Design review: a nanobody against an archaeal nuclease domain

The surface this nanobody covers combines helices, strands and connecting loops, with hydrophobic side chains bordered by charged ones. It belongs to the Phage-Barnase-EndoU-ColicinE5/D-RelE like nuclease 2 domain-containing protein of a Candidatus Bathyarchaeota archaeon. All structures and binding outcomes here are predictions, with no experimental measurements behind them.

Target sequence: MEGCDEFTVSDNVVKHVFKRHRDWVNMIGLRSVEDVKTFMMDVLKRPDEVYRDNFNGNIRYFLRRISDDYWLCVITVGSEARTAYLINQKKYSRYRVARWL

Starting nanobody: QVQLQESGGGLVQPGGSLRLSCAASGRISRNYLMSWFRQAPGKEREFVATALGSGDRAFYADSVQGRFTVSRDNAKNTVYLQMNSLKPEDTAVYYCAIVLIGPDGSYEKYWGQGTQVTVSS

Predicted complex (target, then binder):
Amino acid sequence: MEGCDEFTVSDNVVKHVFKRHRDWVNMIGLRSVEDVKTFMMDVLKRPDEVYRDNFNGNIRYFLRRISDDYWLCVITVGSEARTAYLINQKKYSRYRVARWL
Amino acid sequence: QVQLQESGGGLVQPGGSLRLSCAASGRISRNYLMSWFRQAPGKEREFVATALGSGDRAFYADSVQGRFTVSRDNAKNTVYLQMNSLKPEDTAVYYCAIVLIGPDGSYEKYWGQGTQVTVSS
């Protein structure tokens, strides 16, 4: 793929993730907003899988596998990250069929 | 019901290297993460690195990126932390942790007893 994707992970989004998605943040042991931002940027730059939403082509799902049955998913609209959350095998399988192109 | 034992700590001069090991024993689930943390005197325990579950990916705190490397030996249920270019600021007790992840995203975390790393001239 030619060129580099540029992504924006704003401080407000990082604070949202740090506040509202504490399960995976605590699971990995990230203790600061800076750690969360670094991790989200790493997922966006080096994903294991990337999918586009089948209803809104501006939405993309960047997946990083963190264990056999779990992925971290960062969602973007355009080049802007909007959130990050944990996906288990059940949700992954459902999205593969019903949500992702 | 998981036990962790760290080893490999010691005294080293600035610029030196150490390799830490963490061996896990007991019942380990299909989904787990193994991580390194450290705690300097008078400070909170801080994240250092995590070995992601498939064993081919790792994530590092900014302060150690490029100097530390995590690796795993799945046959031995052991994680390693290779620490290069050590600085006095790396002086801390280093702890290994394992997170066992359940089917609903719940988890259990277990800690080792720690190994001292001292970087001084």

Residues are numbered sequentially along each chain, without an antibody numbering scheme. Every mutation is in the binder, and each design is built on and compared with the current lead, initially the starting nanobody.

Design 1. The modeled complex suggests that N31G greatly loosens binding. In CDR1, binder Asn31 hydrogen-bonds to target Ser67 and Asp69 and to the backbone of Asp68 and Asp69, while resting against Tyr70. Glycine has no side chain to sustain this network, which may explain why the variant cannot be placed reliably.

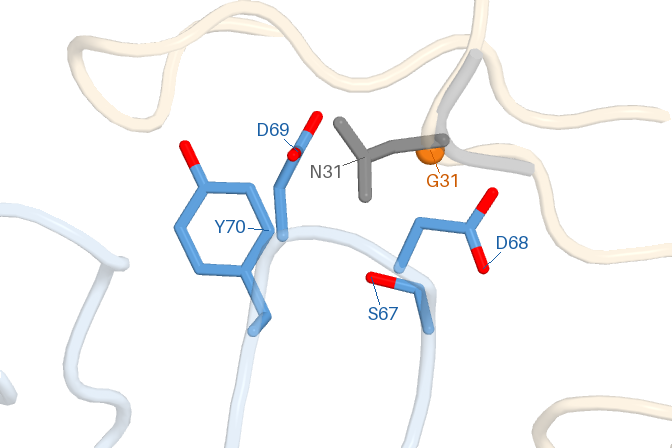
N31G beside target Ser67, Asp68, Asp69 and Tyr70, with the old side chain gray, the new one orange and target residues blue. Dashes in these pictures mark polar contacts in a single prediction; the text follows the consensus of the predictions, so the two can differ.

Design 2. The R30S and L52Y changes are predicted to hurt binding badly. Serine cannot keep the salt bridge from binder Arg30 to target Asp69. In CDR2, tyrosine brings bulk and a hydroxyl to where Leu52 meets target Arg64 and Ile66. No dependable complex emerges, and either mutation could be responsible.

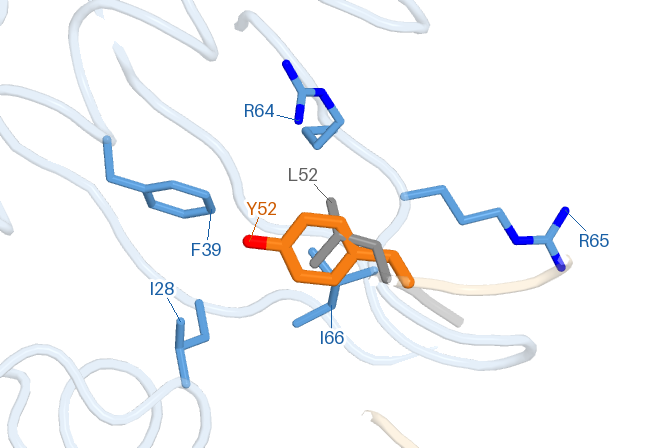
L52Y with target Ile28, Phe39, Arg64 and Ile66.

Design 3. Introduced into the current lead, L33S, S54D and F59Y produce a large predicted loss in binding. Binder Leu33 lies against target Met27 and Ile66, Phe59 meets target Leu30, Thr38 and Phe39, and Ser54 has no steady partner. Making both hydrophobic contacts more polar is plausibly costly, but the variant's placement is too uncertain to tell.

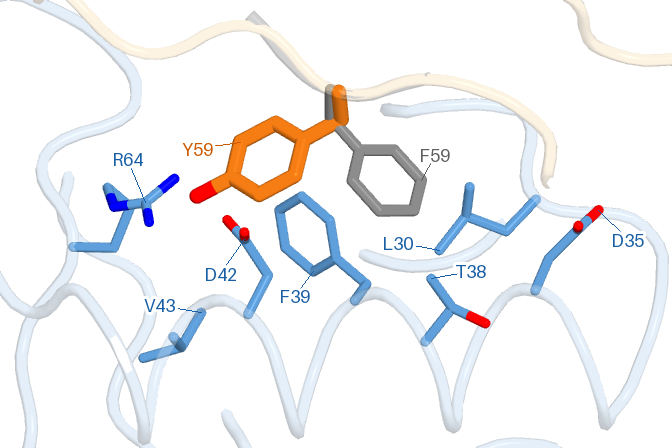
F59Y superposed on the earlier pose, near target Leu30, Thr38 and Phe39.

Design 4. Predicted binding with N31H, F59L and G102N worsens sharply. The mutations disturb the Asn31 network, shrink the binder's contact with target Phe39, and replace a flexible CDR3 glycine whose backbone bonds to target Tyr70. The model settles on no clear pose, and the three effects cannot be separated.

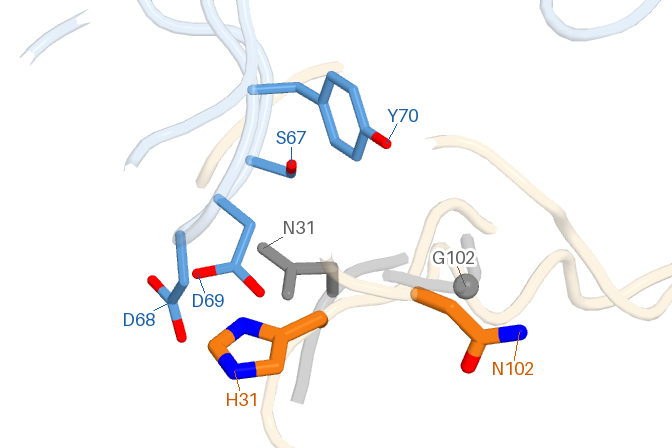
N31H and G102N near target Ser67, Asp68, Asp69 and Tyr70.

Design 5. The K109R variant's predicted engagement with the target intensifies. In CDR3, Lys109 hydrogen-bonds to the backbone of target Asn26, whereas arginine reaches the backbones of both Asn26 and Met27. Its broad guanidinium group offers more donors, which probably suits the carbonyls near this helix end. This becomes the current lead.

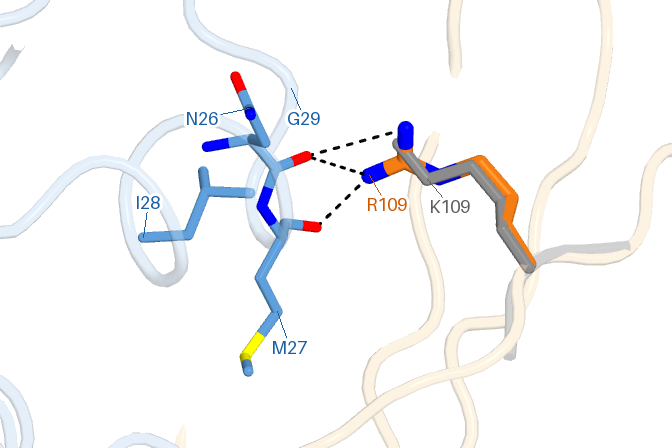
K109R beside target Asn26, Met27, Ile28 and Gly29.

Design 6. The modeled complex suggests that V99W weakens binding severely. In the current lead, Val99 of CDR3 only grazes target Met27. Tryptophan might seem able to extend that contact, yet it yields no trustworthy pose, perhaps because the indole crowds the interface or distorts the loop.

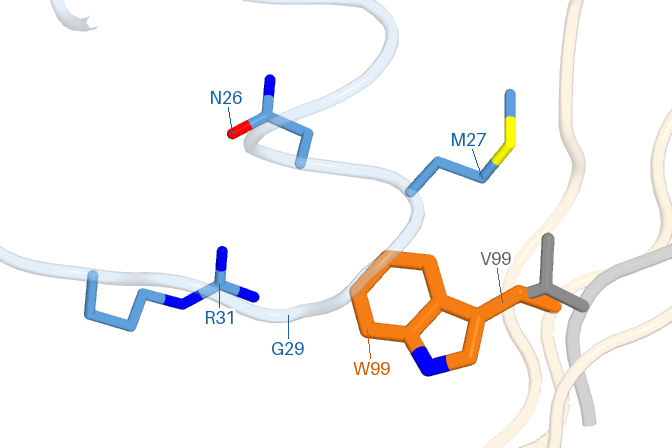
V99W near target Asn26, Met27, Gly29 and Arg31.

Design 7. The N31H change, now alone, is predicted to hurt binding greatly. Histidine can form hydrogen bonds, but its larger ring probably cannot match the geometry of the asparagine amide against target Ser67 through Asp69. The pose is again unresolved, so this mutation could by itself account for design 4.

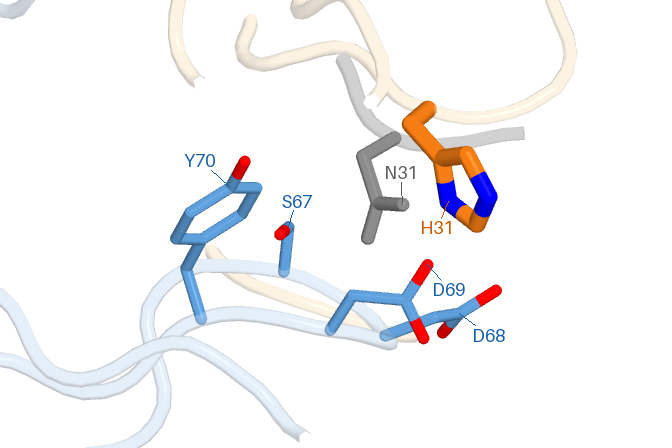
N31H beside target Ser67, Asp68, Asp69 and Tyr70.

Design 8. Added to the current lead, N31L, Y32Q and D104Y produce a steep drop in predicted binding, with no reliable complex. Binder Tyr32 only brushes target Ile66 and Ser67, as Asp104 does target Tyr70. Leucine approximates asparagine's size without its side-chain hydrogen bonds, making position 31 the natural suspect, though it is not isolated.

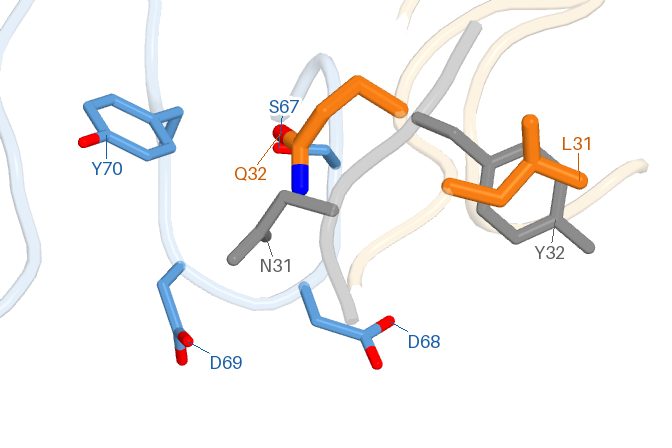
N31L and Y32Q superposed on the earlier pose, near target Ser67 through Tyr70.

Design 9. Computed binding with R30K, G53E and R109Y worsens greatly. Lysine keeps the charge facing target Asp69, but tyrosine removes the guanidinium favored in design 5. Glutamate adds a side chain where binder Gly53 pairs its backbone with target Arg65 and Ile66. With no credible pose, the cause stays open.

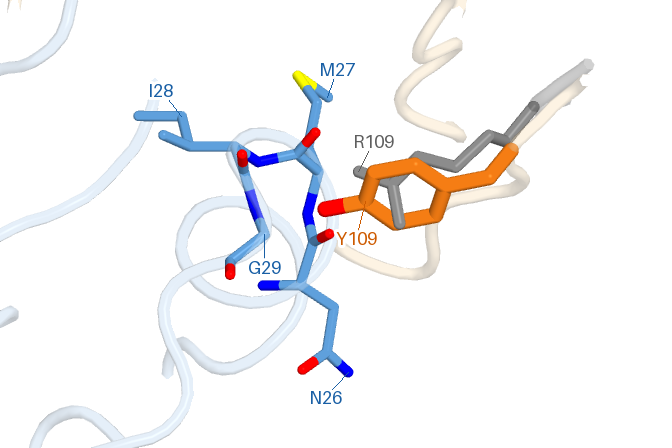
R109Y superposed on the earlier pose, near target Asn26 and Met27.

Design 10. The F59Y variant's engagement with the target likely fades. The CDR2 ring keeps target Phe39, trades Thr38 for Leu30 and gains a hydrogen bond to the Asp35 backbone. Elsewhere, binder Val99 closes on target Met27, while Gly53 loses its backbone bond to target Arg65. Accommodating the hydroxyl may cost more than its bond returns.

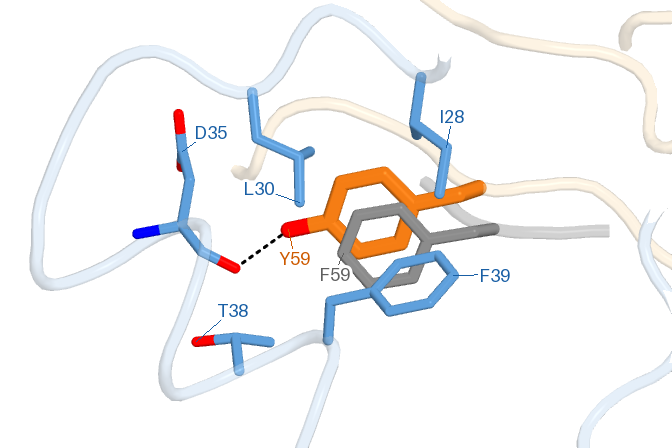
F59Y with target Leu30, Asp35, Thr38 and Phe39.

Design 11. Modeling suggests that L52I, G53I and R109V greatly loosen binding and leave the pose undefined. Two β-branched residues enter CDR2 where it lies against target Phe39 and Arg64 through Ile66, possibly obstructing the close backbone pairing. Valine also cannot supply the side-chain hydrogen bonds of binder Arg109. No single mutation can be blamed.

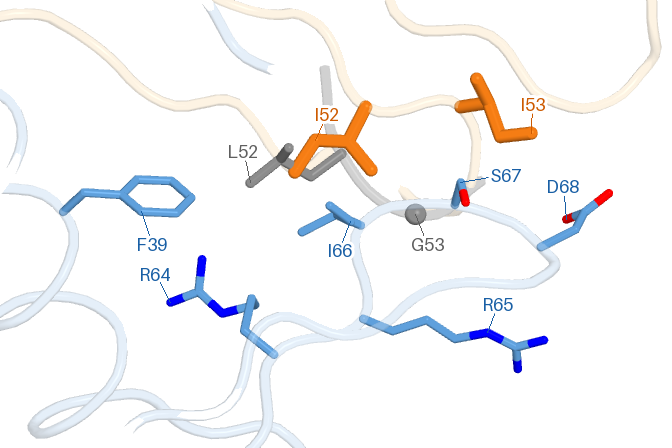
L52I and G53I near target Phe39, Arg64, Arg65 and Ile66.

Design 12. The L52F and V99T changes help predicted binding. Binder Phe52 keeps leucine's partners, target Phe39, Arg64 and Ile66, and may fill the space between them better. Thr99, like valine, scarcely reaches target Met27. Binder Arg57 gains contacts with target Arg46 and Pro47, while Arg30, Leu33 and Gly53 each lose one. Both mutations carry forward, with the credit undivided.

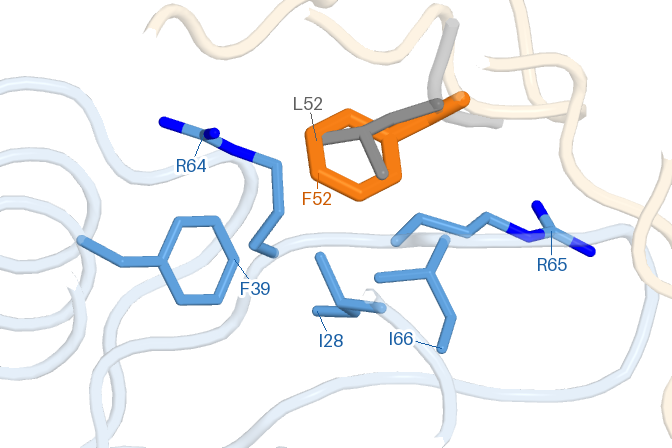
L52F with target Ile28, Phe39, Arg64 and Ile66.

Design 13. Introduced together, L33F, D56G and L100F produce a predicted gain in binding. Binder position 33 moves from target Ile28 and Ile66 to Met27 and Ile28, while binder Phe52 gains Ile28 and Ile101 gains Ile66. This suggests a better-filled hydrophobic center, although Arg109 loses its bond to target Asn26. Gly56 skims target Asp48 and Arg65, and Phe100 has no steady contact. All three join the current lead.

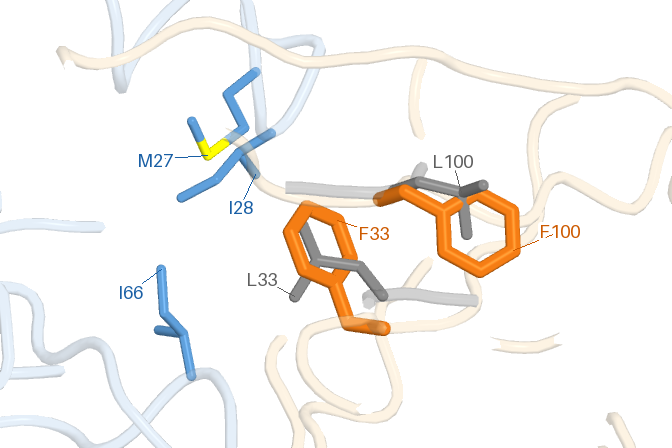
L33F and L100F with target Met27, Ile28 and Ile66.

Design 14. Predicted binding with R30N and G105K roughly holds. Binder Arg30 gives up salt bridges to target Asp68 and Asp69, while Lys105 in CDR3 forms one with target Asp23 and lies against Leu86. The effects may cancel, or both may be small. Neither mutation is kept.

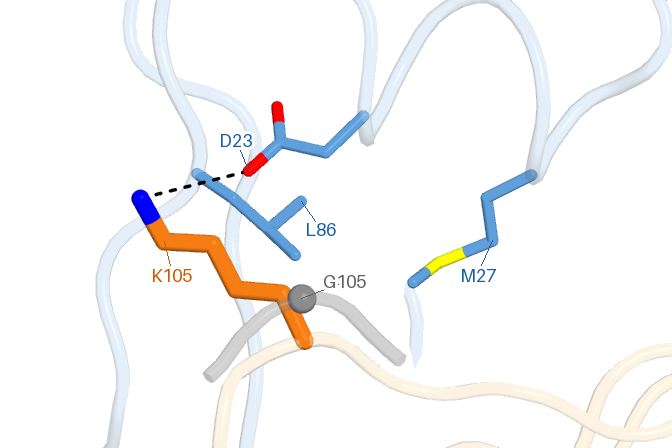
G105K with target Asp23, Met27 and Leu86.

Design 15. The variant with Y32N, S54G and A58P likely engages the target more strongly. Positions 32 and 58 remain marginal contacts, and Gly54 actually surrenders serine's hydrogen bonds to target Asp68. However, binder Arg57 gains backbone hydrogen bonds to target Asp48 and Arg64. Glycine's freedom and proline's rigidity may together reshape CDR2 favorably. This becomes the current lead.

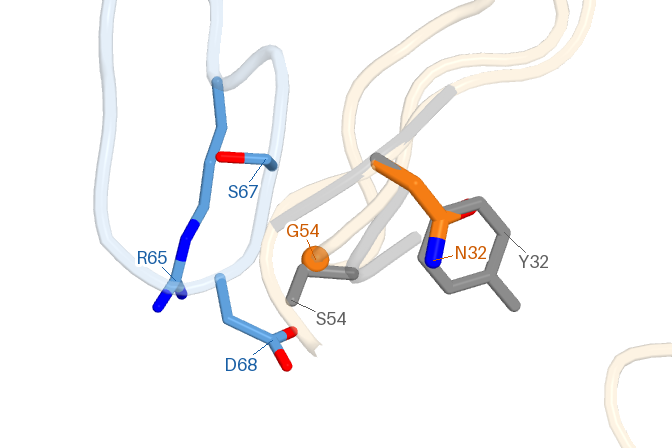
S54G and Y32N near target Arg65, Ser67 and Asp68.

Design 16. The modeled complex suggests that the reversion N32Y leaves binding about unchanged. Either binder residue makes only glancing contact with target Ile66 and Ser67. The gain in design 15 therefore probably comes from one or both CDR2 mutations. Asn32 stays.

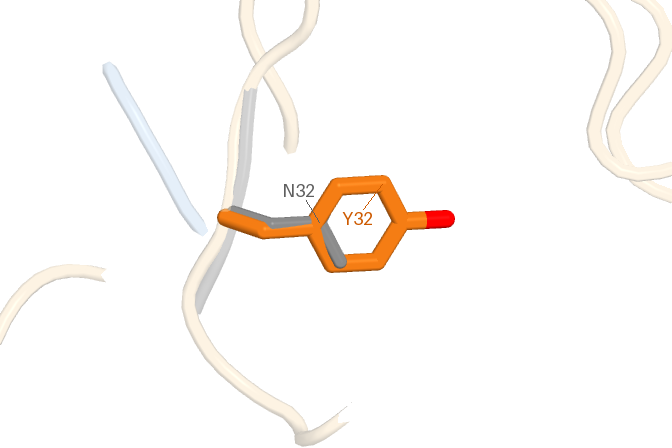
N32Y, with no target residue close enough to be drawn.

Design 17. The reversions F52L, G54S and P58A are predicted to hurt binding. Binder Phe52 spans target Ile28, Phe39, Arg64 and Ile66, whereas leucine retains only Ile66. Binder Arg57 exchanges its backbone bonds for a salt bridge to target Asp48, and Ala58 bonds to target Arg64. These new polar contacts apparently cannot make up for the lost packing and backbone bonds.

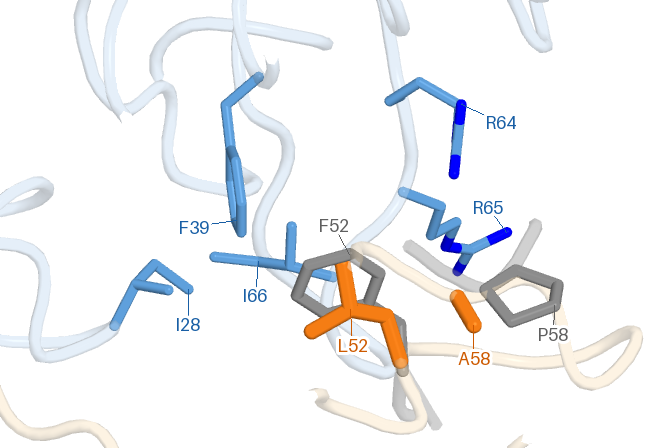
F52L and P58A with target Ile28, Phe39, Arg64 and Ile66.

Design 18. In the current lead, F52Q, T99I and S106G produce a large computed loss in binding, and the complex becomes indeterminate. Binder Thr99 and Ser106 hardly reach target Met27. Replacing the Phe52 ring with a polar amide in largely hydrophobic surroundings seems the likeliest cause, though effects on CDR3 shape remain possible.

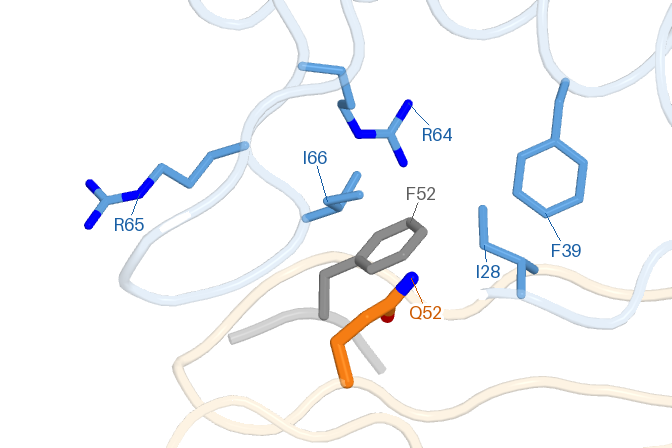
F52Q with target Ile28, Phe39, Arg64 and Ile66.

Design 19. Predicted binding with F33G and R109L worsens markedly. Binder Gly33 bonds to the target Met27 backbone but forfeits the ring's packing against Met27 and Ile28. Leu109 loses arginine's bond to Met27 and meets target Arg31 instead. The binder shifts, gaining polar contacts in CDR2 while losing CDR1 contacts with target Asp68 and Asp69. The original residues may jointly help hold the pose.

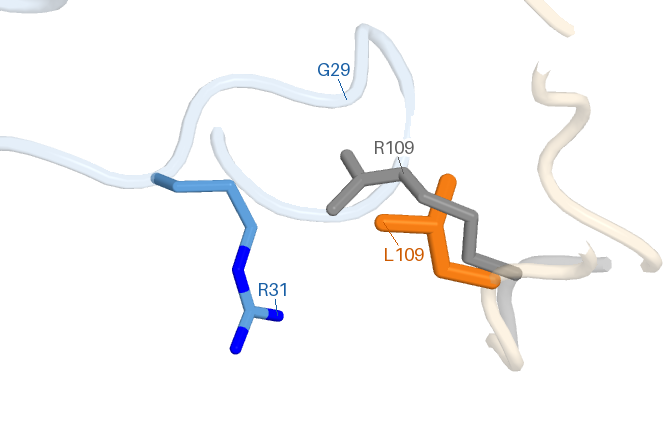
R109L near target Gly29 and Arg31, with the earlier binder superposed on the new pose.

The best overall is design 15, which has a confidently modeled interface and is predicted to bind far better than the start. It carries Y32N, L33F, L52F, S54G, D56G, A58P, V99T, L100F and K109R.

Final nanobody: QVQLQESGGGLVQPGGSLRLSCAASGRISRNNFMSWFRQAPGKEREFVATAFGGGGRPFYADSVQGRFTVSRDNAKNTVYLQMNSLKPEDTAVYYCAITFIGPDGSYERYWGQGTQVTVSS

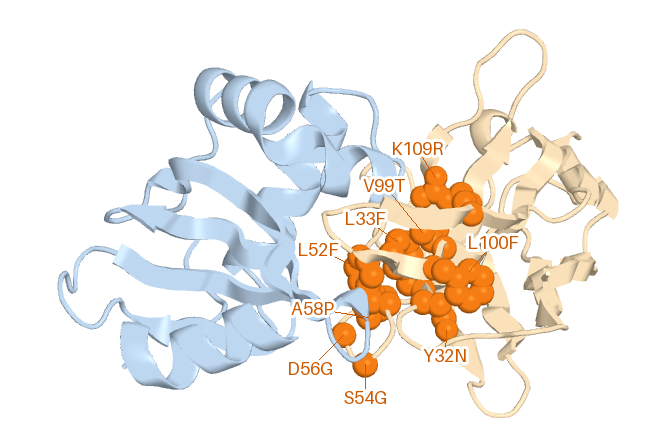
The whole final complex, with the target pale blue, the binder pale orange and side chains that differ from the start as orange spheres.

The predictions favor a binder that covers target Met27, Ile28, Phe39 and Ile66 with hydrophobic side chains: phenylalanine at 33, 52 and 59, and isoleucine at 101. Only position 59 is tested alone, and there phenylalanine beats tyrosine. Around this center, they favor Asn31 for the target loop from Ser67 to Tyr70 and Arg109 for the Met27 backbone.

Binder Gly53, Arg57 and Gly102 supply backbone hydrogen bonds, and the Gly54 and Pro58 pairing appears to support CDR2. Binder Arg30 complements target Asp68 and Asp69, although it can be traded for asparagine when Lys105 is added. The framework also contributes, with Phe37 and Phe47 against target Gly29 and Leu30, and Glu44 paired with target Arg31. Position 32 accepts either tyrosine or asparagine.

The predictions argue against replacing Asn31 or putting tryptophan at 99. Less directly, since these changes come only in combinations, they discourage side chains at 53 and small or polar residues at 33 and 52. Throughout, an added hydrogen bond or salt bridge is not enough to improve predicted binding unless the surrounding fit supports it.